# Side-chain swaps in a minibinder against pyridoxamine 5'-phosphate oxidase

The target was pyridoxamine 5'-phosphate oxidase from Actinomycetes.

Target sequence: MPTRLLDLLNAPNPCLIATTNPDGSPQMTQTWVDTDGKHVLINTVQGFRKLRNIERDPRVAVSILDGADPSTYYSLAGTVISMDTEGARESIDRIAEKYTGKPYQNYGGGEQVRVLLTIRVDRIIHAPWH

Starting binder: SPAERRAARIRKLVRRVHSEAKRRIDRIKDPEKRERLKRELQDISNEINENSYMGVIPASLVSKLLRFLRKVLSQ

Structure prediction before any mutation:
């Protein structure tokens, strides 16, 4: 992965993920993002639409931009290559601390089983010119 | 900021409405009705949490949760 992409993924930058609904239409959500140095990491929850979509069709699009300079951005085509519950709670707490300074807070209530998505970058559709 | 304070108030409202709905559902004696409503509440919670970036809950989902509480109160 390019160093600039890794820098964006490691910092608390805005990110969007697109998945494919059963009828072929897109679903897009804003999400937090992280990396392990090789992959894009996104934390989600069992029962979310995006996870059901990914279980059927693992192809995703990801947009990540510099929150301080939005003209600096990447557009990625990717594939979800694993969905893991082990360690996912610890992962979302670390990601939440990166973005908010606090561990994850359940805004809507209810029970959650956290799932960590590992995304292989298949193509870089857009990269910053510099 | 005004927007952050509004978002915080809405999060508090949502937590209170969710808790009240859950409390009322737990008192329903018909187990089939109780479990169906528990599942509906969980689905609404999932929808809120999936669509609430940085703790900003969409107004349409607040409305959906409020309508659900009214449904539960009529049980």

All structures and binding effects here were computed predictions, not measurements.

## Step 1: Ser45Tyr and Glu50Trp

Ser45Tyr and Glu50Trp, in the binder's second helix, were predicted to impair binding severely. Ser45 had hydrogen-bonded to the backbone of target Gly108. Glu50 had hydrogen-bonded to target Gln27 and the Arg49 and Lys50 backbone, and formed a salt bridge with Lys50. With two bulky aromatics instead, the binder could not be placed reliably, so the starting design remained the baseline.

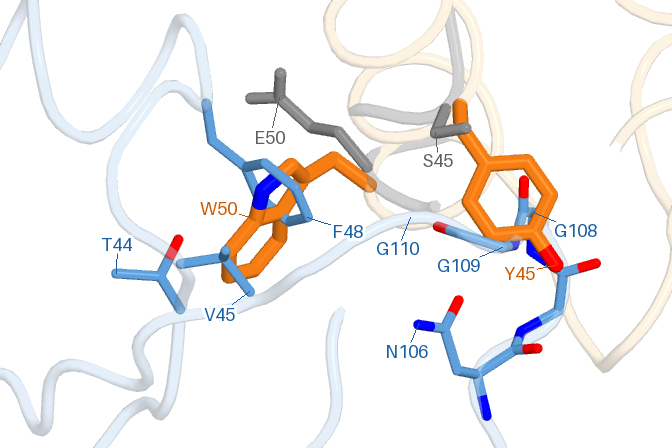
Ser45Tyr and Glu50Trp overlaid on the earlier pose near target Phe48 and Gly108, with old side chains gray, new ones orange and target residues blue. These views use one predicted model apiece and draw its polar contacts as dashes; the text goes by what most predictions agree on, which may be fewer bonds.

## Step 2: Asn51Tyr

With Asn51Tyr in helix 2, predicted affinity increased. Asparagine had only grazed target Thr29, whereas tyrosine rested against it and hydrogen-bonded to target Gln27. The longer side chain probably suited this strand by offering both a flat ring and a polar tip. Tyr51 joined the baseline.

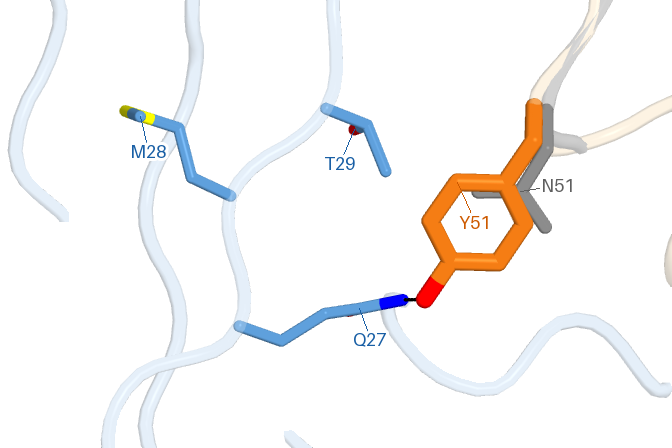
Asn51Tyr beside target Gln27, Met28 and Thr29.

## Step 3: Glu50Arg

The Glu50Arg variant was expected to be a much weaker binder. Glutamate's hydrogen bonds and salt bridge gave way to a complex too uncertain to interpret. A positive charge was probably unwelcome beside target Arg49 and Lys50, and arginine's side chain cannot accept hydrogen bonds as a carboxylate does. Glu50 stayed.

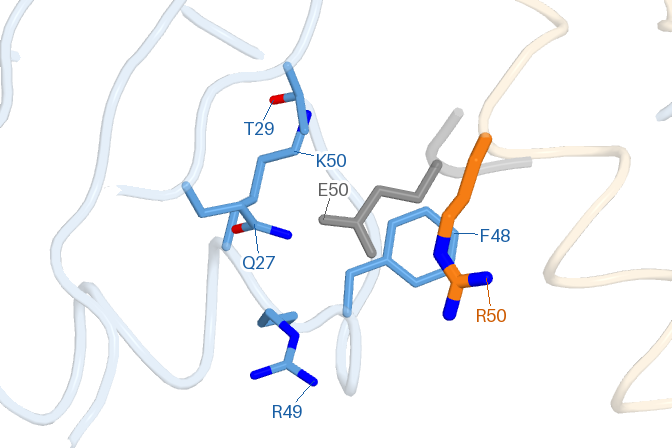
Glu50Arg near target Gln27, Arg49 and Lys50.

## Step 4: Gln42Ala and Ser45Asp

Gln42Ala and Ser45Asp, in helix 2, left predicted affinity about the same. Their respective hydrogen bonds to the backbone of target Glu111 and Gly108 disappeared, and binder His18 and Ile48 also lost contact with that glycine-rich loop. These interactions may have contributed little. The baseline was unchanged.

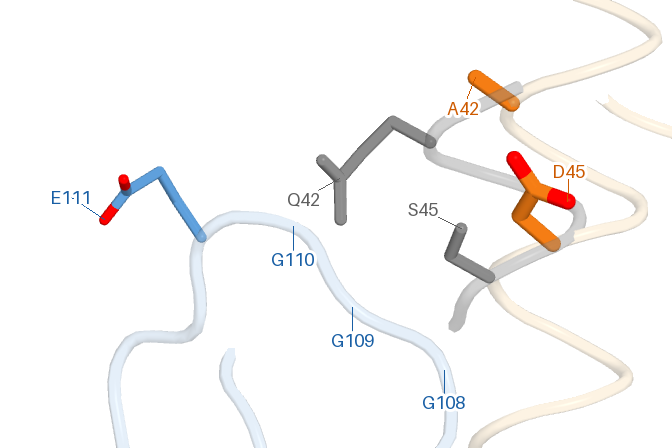
Gln42Ala and Ser45Asp along target Gly108 to Glu111.

## Step 5: Glu32Ala and Val62Ala

Glu32Ala in helix 2 and Val62Ala in helix 3 were together predicted to improve binding. Neither position touched the target consistently, before or after. Binder Asn49 gained packing against target Gly108 but lost a hydrogen bond to the Tyr107 backbone, which hardly explained the result. Alanine's preference for helices may have mattered. Both swaps were kept.

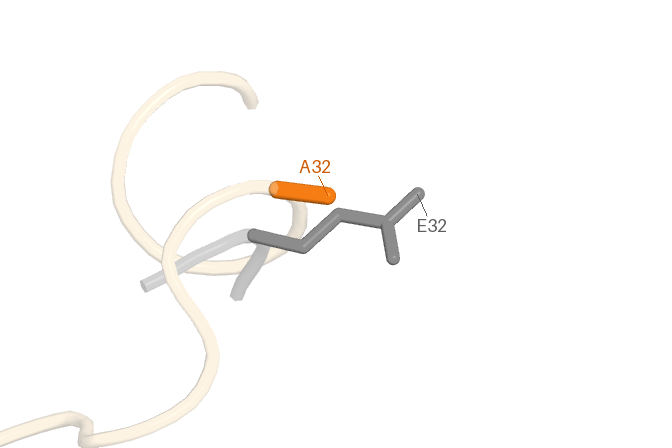
Glu32Ala, with no target residue near enough to show.

## Step 6: Ser19Gly and Ser52Thr

Ser19Gly in helix 1 and Ser52Thr in the loop after helix 2 were expected to help. Neither serine had a lasting target contact, nor did the glycine, and threonine merely brushed target Tyr107. The contacts offered no clear reason for the gain, but the pair entered the baseline.

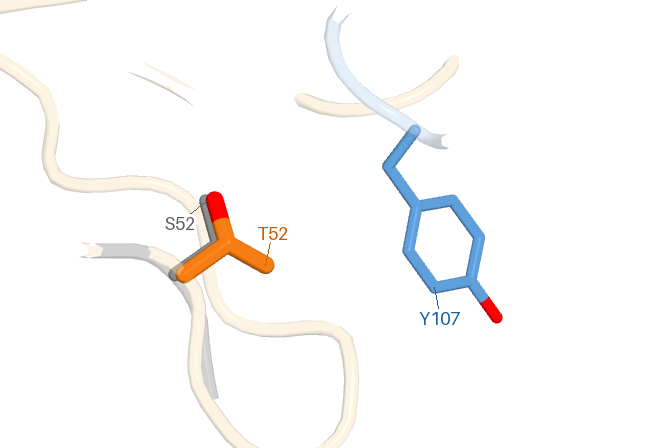
Ser52Thr next to target Tyr107.

## Step 7: Arg11Ile and Glu50Val

After Arg11Ile in helix 1 and Glu50Val, predicted affinity decreased sharply. Arg11 had lain against target Tyr107, and Glu50 still made its hydrogen bonds in this baseline, though not the salt bridge. The variant had no dependable binding mode, possibly because valine's side chain cannot hydrogen-bond, although either swap could have contributed. Both were dropped.

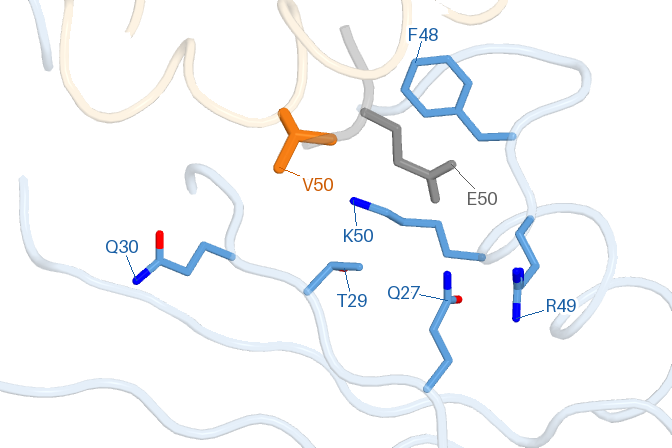
Glu50Val near target Gln27, Phe48, Arg49 and Lys50.

## Step 8: Arg11Tyr and Met54Tyr

Arg11Tyr with the loop swap Met54Tyr was expected to hurt badly, and neither was kept. Tyr11 preserved the contact with target Tyr107 and added a hydrogen bond to target Gln105. However, Met54 had nestled against target Trp32, Tyr99 and Thr100, while Tyr54 reached only Tyr99. A rigid ring may have fitted there less well than flexible methionine, though this was not tested alone.

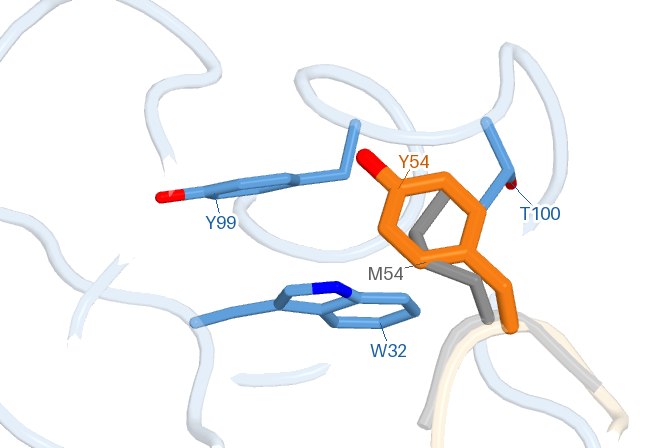
Met54Tyr beside target Trp32, Tyr99 and Thr100.

## Step 9: Glu50Ile

Glu50Ile alone was predicted to impair binding greatly. Isoleucine touched only target Phe48, losing the hydrogen bonds to Gln27 and the Arg49 and Lys50 backbone. Binder Asn49 also stopped packing against target Phe48 and Gly108. Hydrophobic contact apparently could not replace the polar network, and the baseline stood.

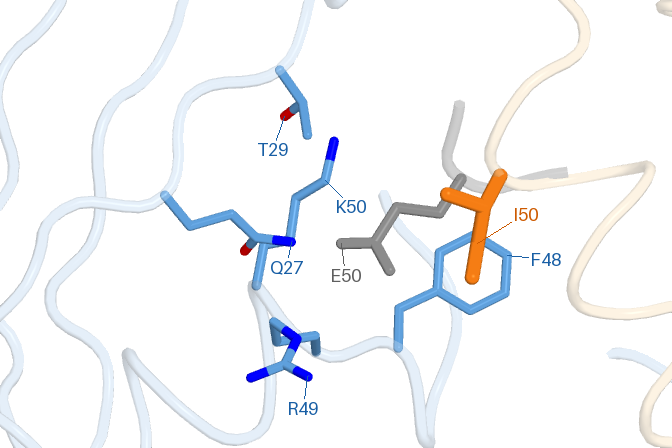
Glu50Ile among target Gln27, Phe48, Arg49 and Lys50.

## Step 10: Tyr53Lys

Tyr53Lys, in the binder's loop, was expected to give a far weaker binder. Tyrosine had covered target Gln30, Thr31 and Trp32, but lysine retained only Gln30, and binder Met54 lost target Trp32 and Tyr99. Glu50 regained its salt bridge, which evidently did not compensate. The ring probably helped seat the whole loop, and Tyr53 stayed.

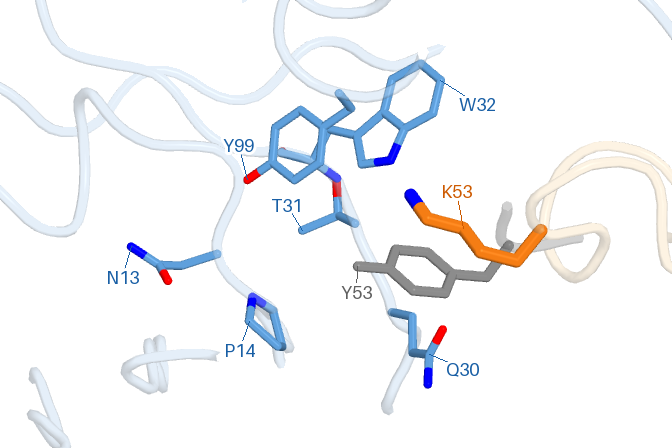
Tyr53Lys facing target Gln30, Thr31 and Trp32.

## Step 11: Gln42Arg and Glu50Trp

With Gln42Arg and Glu50Trp in helix 2, predicted affinity decreased steeply. Gln42 had touched target Gly110 and hydrogen-bonded to the Glu111 backbone. No trustworthy complex emerged to show new contacts. Since step 4 had tolerated losing Gln42, replacing the carboxylate with a large indole was the likelier cause. Neither swap was retained.

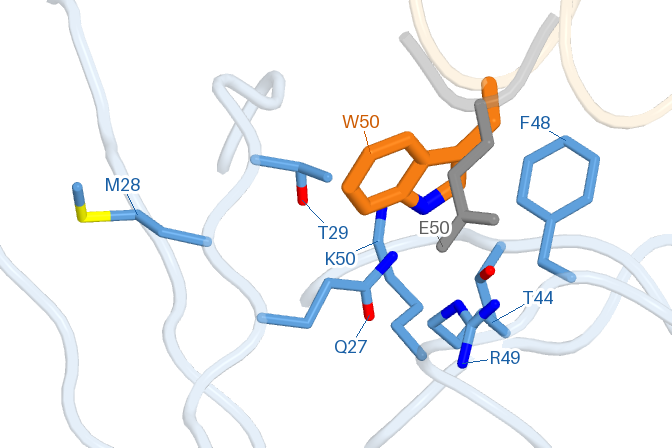
Glu50Trp overlaid on the earlier pose near target Gln27, Phe48 and Lys50.

## Step 12: Asn49Glu and Glu50Arg

The adjacent helix 2 swaps Asn49Glu and Glu50Arg were expected to hurt severely. Asn49 had hydrogen-bonded to target Asn106 and the Gly108 and Gly109 backbone. The variant's placement was uncertain, plausibly because it lacked both that amide donor and the neighboring Glu50 acceptor. The baseline was kept.

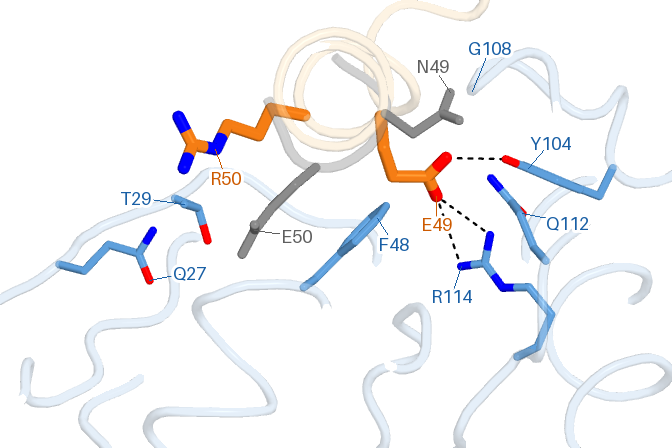
Asn49Glu and Glu50Arg near target Gln27, Phe48 and Gly108.

## Step 13: Glu50Ser

Glu50Ser was predicted to impair binding heavily and was discarded. Serine kept contact with target Phe48 but made none of glutamate's hydrogen bonds. Polarity alone seemed insufficient without glutamate's reach and negative charge.

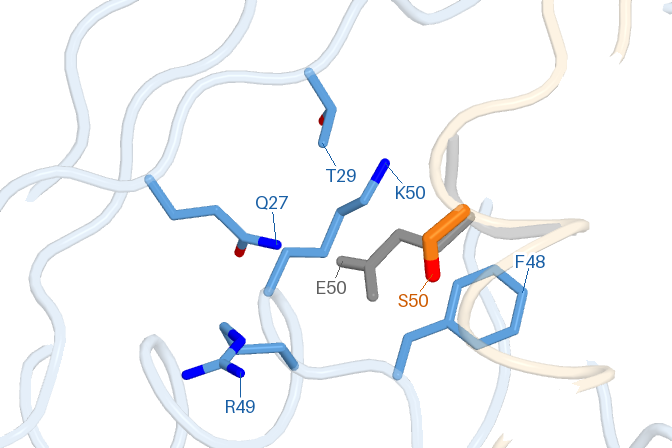
Glu50Ser beside target Gln27, Phe48, Arg49 and Lys50.

## Step 14: Glu50Leu

The Glu50Leu variant was expected to be a much weaker binder. Leucine, roughly glutamate's size, met only target Phe48, and binder Asn49 lost its packing and its hydrogen bond to target Gly109. New packing by binder Ser45 and Thr52 did not make up the difference. Size without hydrogen bonding appeared inadequate, so Glu50 remained.

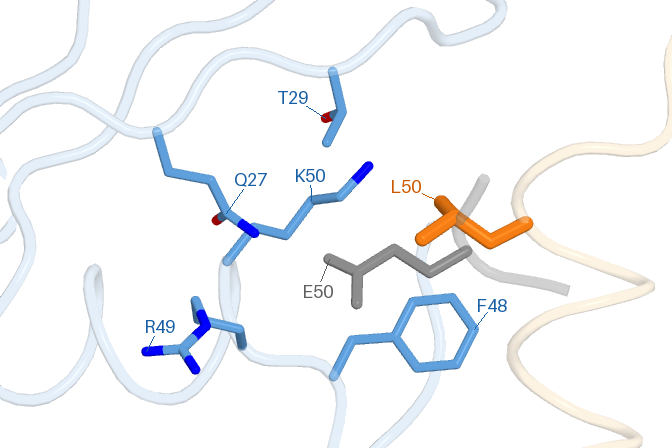
Glu50Leu near target Gln27, Phe48, Arg49 and Lys50.

## Step 15: Ile48Val and Asn49Arg

Ile48Val and Asn49Arg, in helix 2, decreased predicted affinity. The shorter valine no longer reached target Gly108, while arginine still touched target Phe48 but lost asparagine's hydrogen bonds. Binder Arg11, His18 and Gln42 also lost packing along target Tyr107 to Gly110, suggesting a looser fit against that loop. Both swaps were set aside.

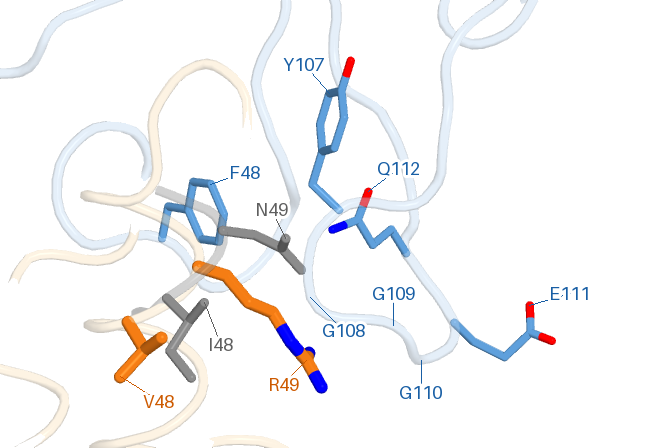
Ile48Val and Asn49Arg by target Phe48 and Tyr107 to Gln112.

## Step 16: Tyr53Phe and Val56Pro

The loop swaps Tyr53Phe and Val56Pro were expected to hurt greatly. Phenylalanine preserved the contacts with target Gln30, Thr31 and Trp32, and position 56 had no persistent contact either way, but binder Met54 lost target Tyr99. Proline may have distorted the loop, or the missing hydroxyl mattered; the contacts did not settle it. Neither was adopted.

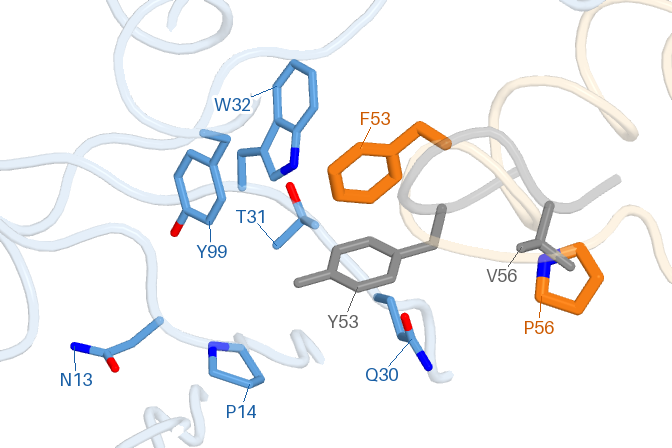
Tyr53Phe and Val56Pro with target Gln30, Trp32 and Tyr99.

## Step 17: Arg11Gln and Ile48Met

Arg11Gln and Ile48Met were predicted to impair binding, leaving the baseline unchanged. The new residues still touched target Tyr107 and Gly108, respectively. Binder Gln42 lost target Gly110, yet binder Val14 and Thr52 gained packing and Glu50 recovered its salt bridge, so the contacts left the decline unexplained.

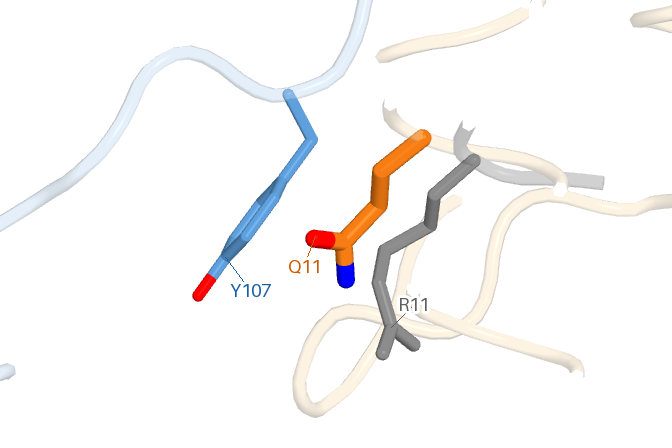
Arg11Gln beside target Tyr107.

## The final design and what the target wants

The best design carried Ser19Gly, Glu32Ala, Asn51Tyr, Ser52Thr and Val62Ala, and was expected to be a much stronger binder than the start, with a confidently modelled interface.

Final binder: SPAERRAARIRKLVRRVHGEAKRRIDRIKDPAKRERLKRELQDISNEINEYTYMGVIPASLASKLLRFLRKVLSQ

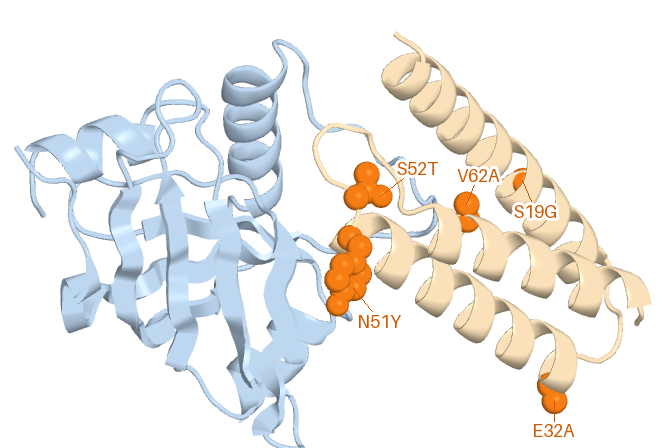
The final complex, with the target pale blue, the binder pale orange and changed side chains as orange spheres.

Above all, the predictions favored glutamate at binder position 50, hydrogen-bonded to target Gln27 and the Arg49 and Lys50 backbone. Those last two residues begin a helix, where exposed backbone NH groups generally suit a carboxylate. Beside it, the predictions favored a compact amide, Asn49, against the target's glycine-rich loop, and a polar aromatic, Tyr51, against target Gln27 and Thr29.

In the binder's loop, they favored the Tyr53 ring across target Gln30 to Trp32, and flexible Met54 against target Trp32, Tyr99 and Thr100. Binder Arg11 and Ile48 were best left against target Tyr107 and Gly108, while Gln42 and Ser45 looked more forgiving. Only positions 50, 51 and 53 were tested singly, so the other preferences were less certain.

The clearest things to avoid for predicted binding were hydrophobic, short or positive side chains at position 50 and lysine at 53. Paired swaps also argued for caution with charge at 49, tyrosine at 54 and proline at 56.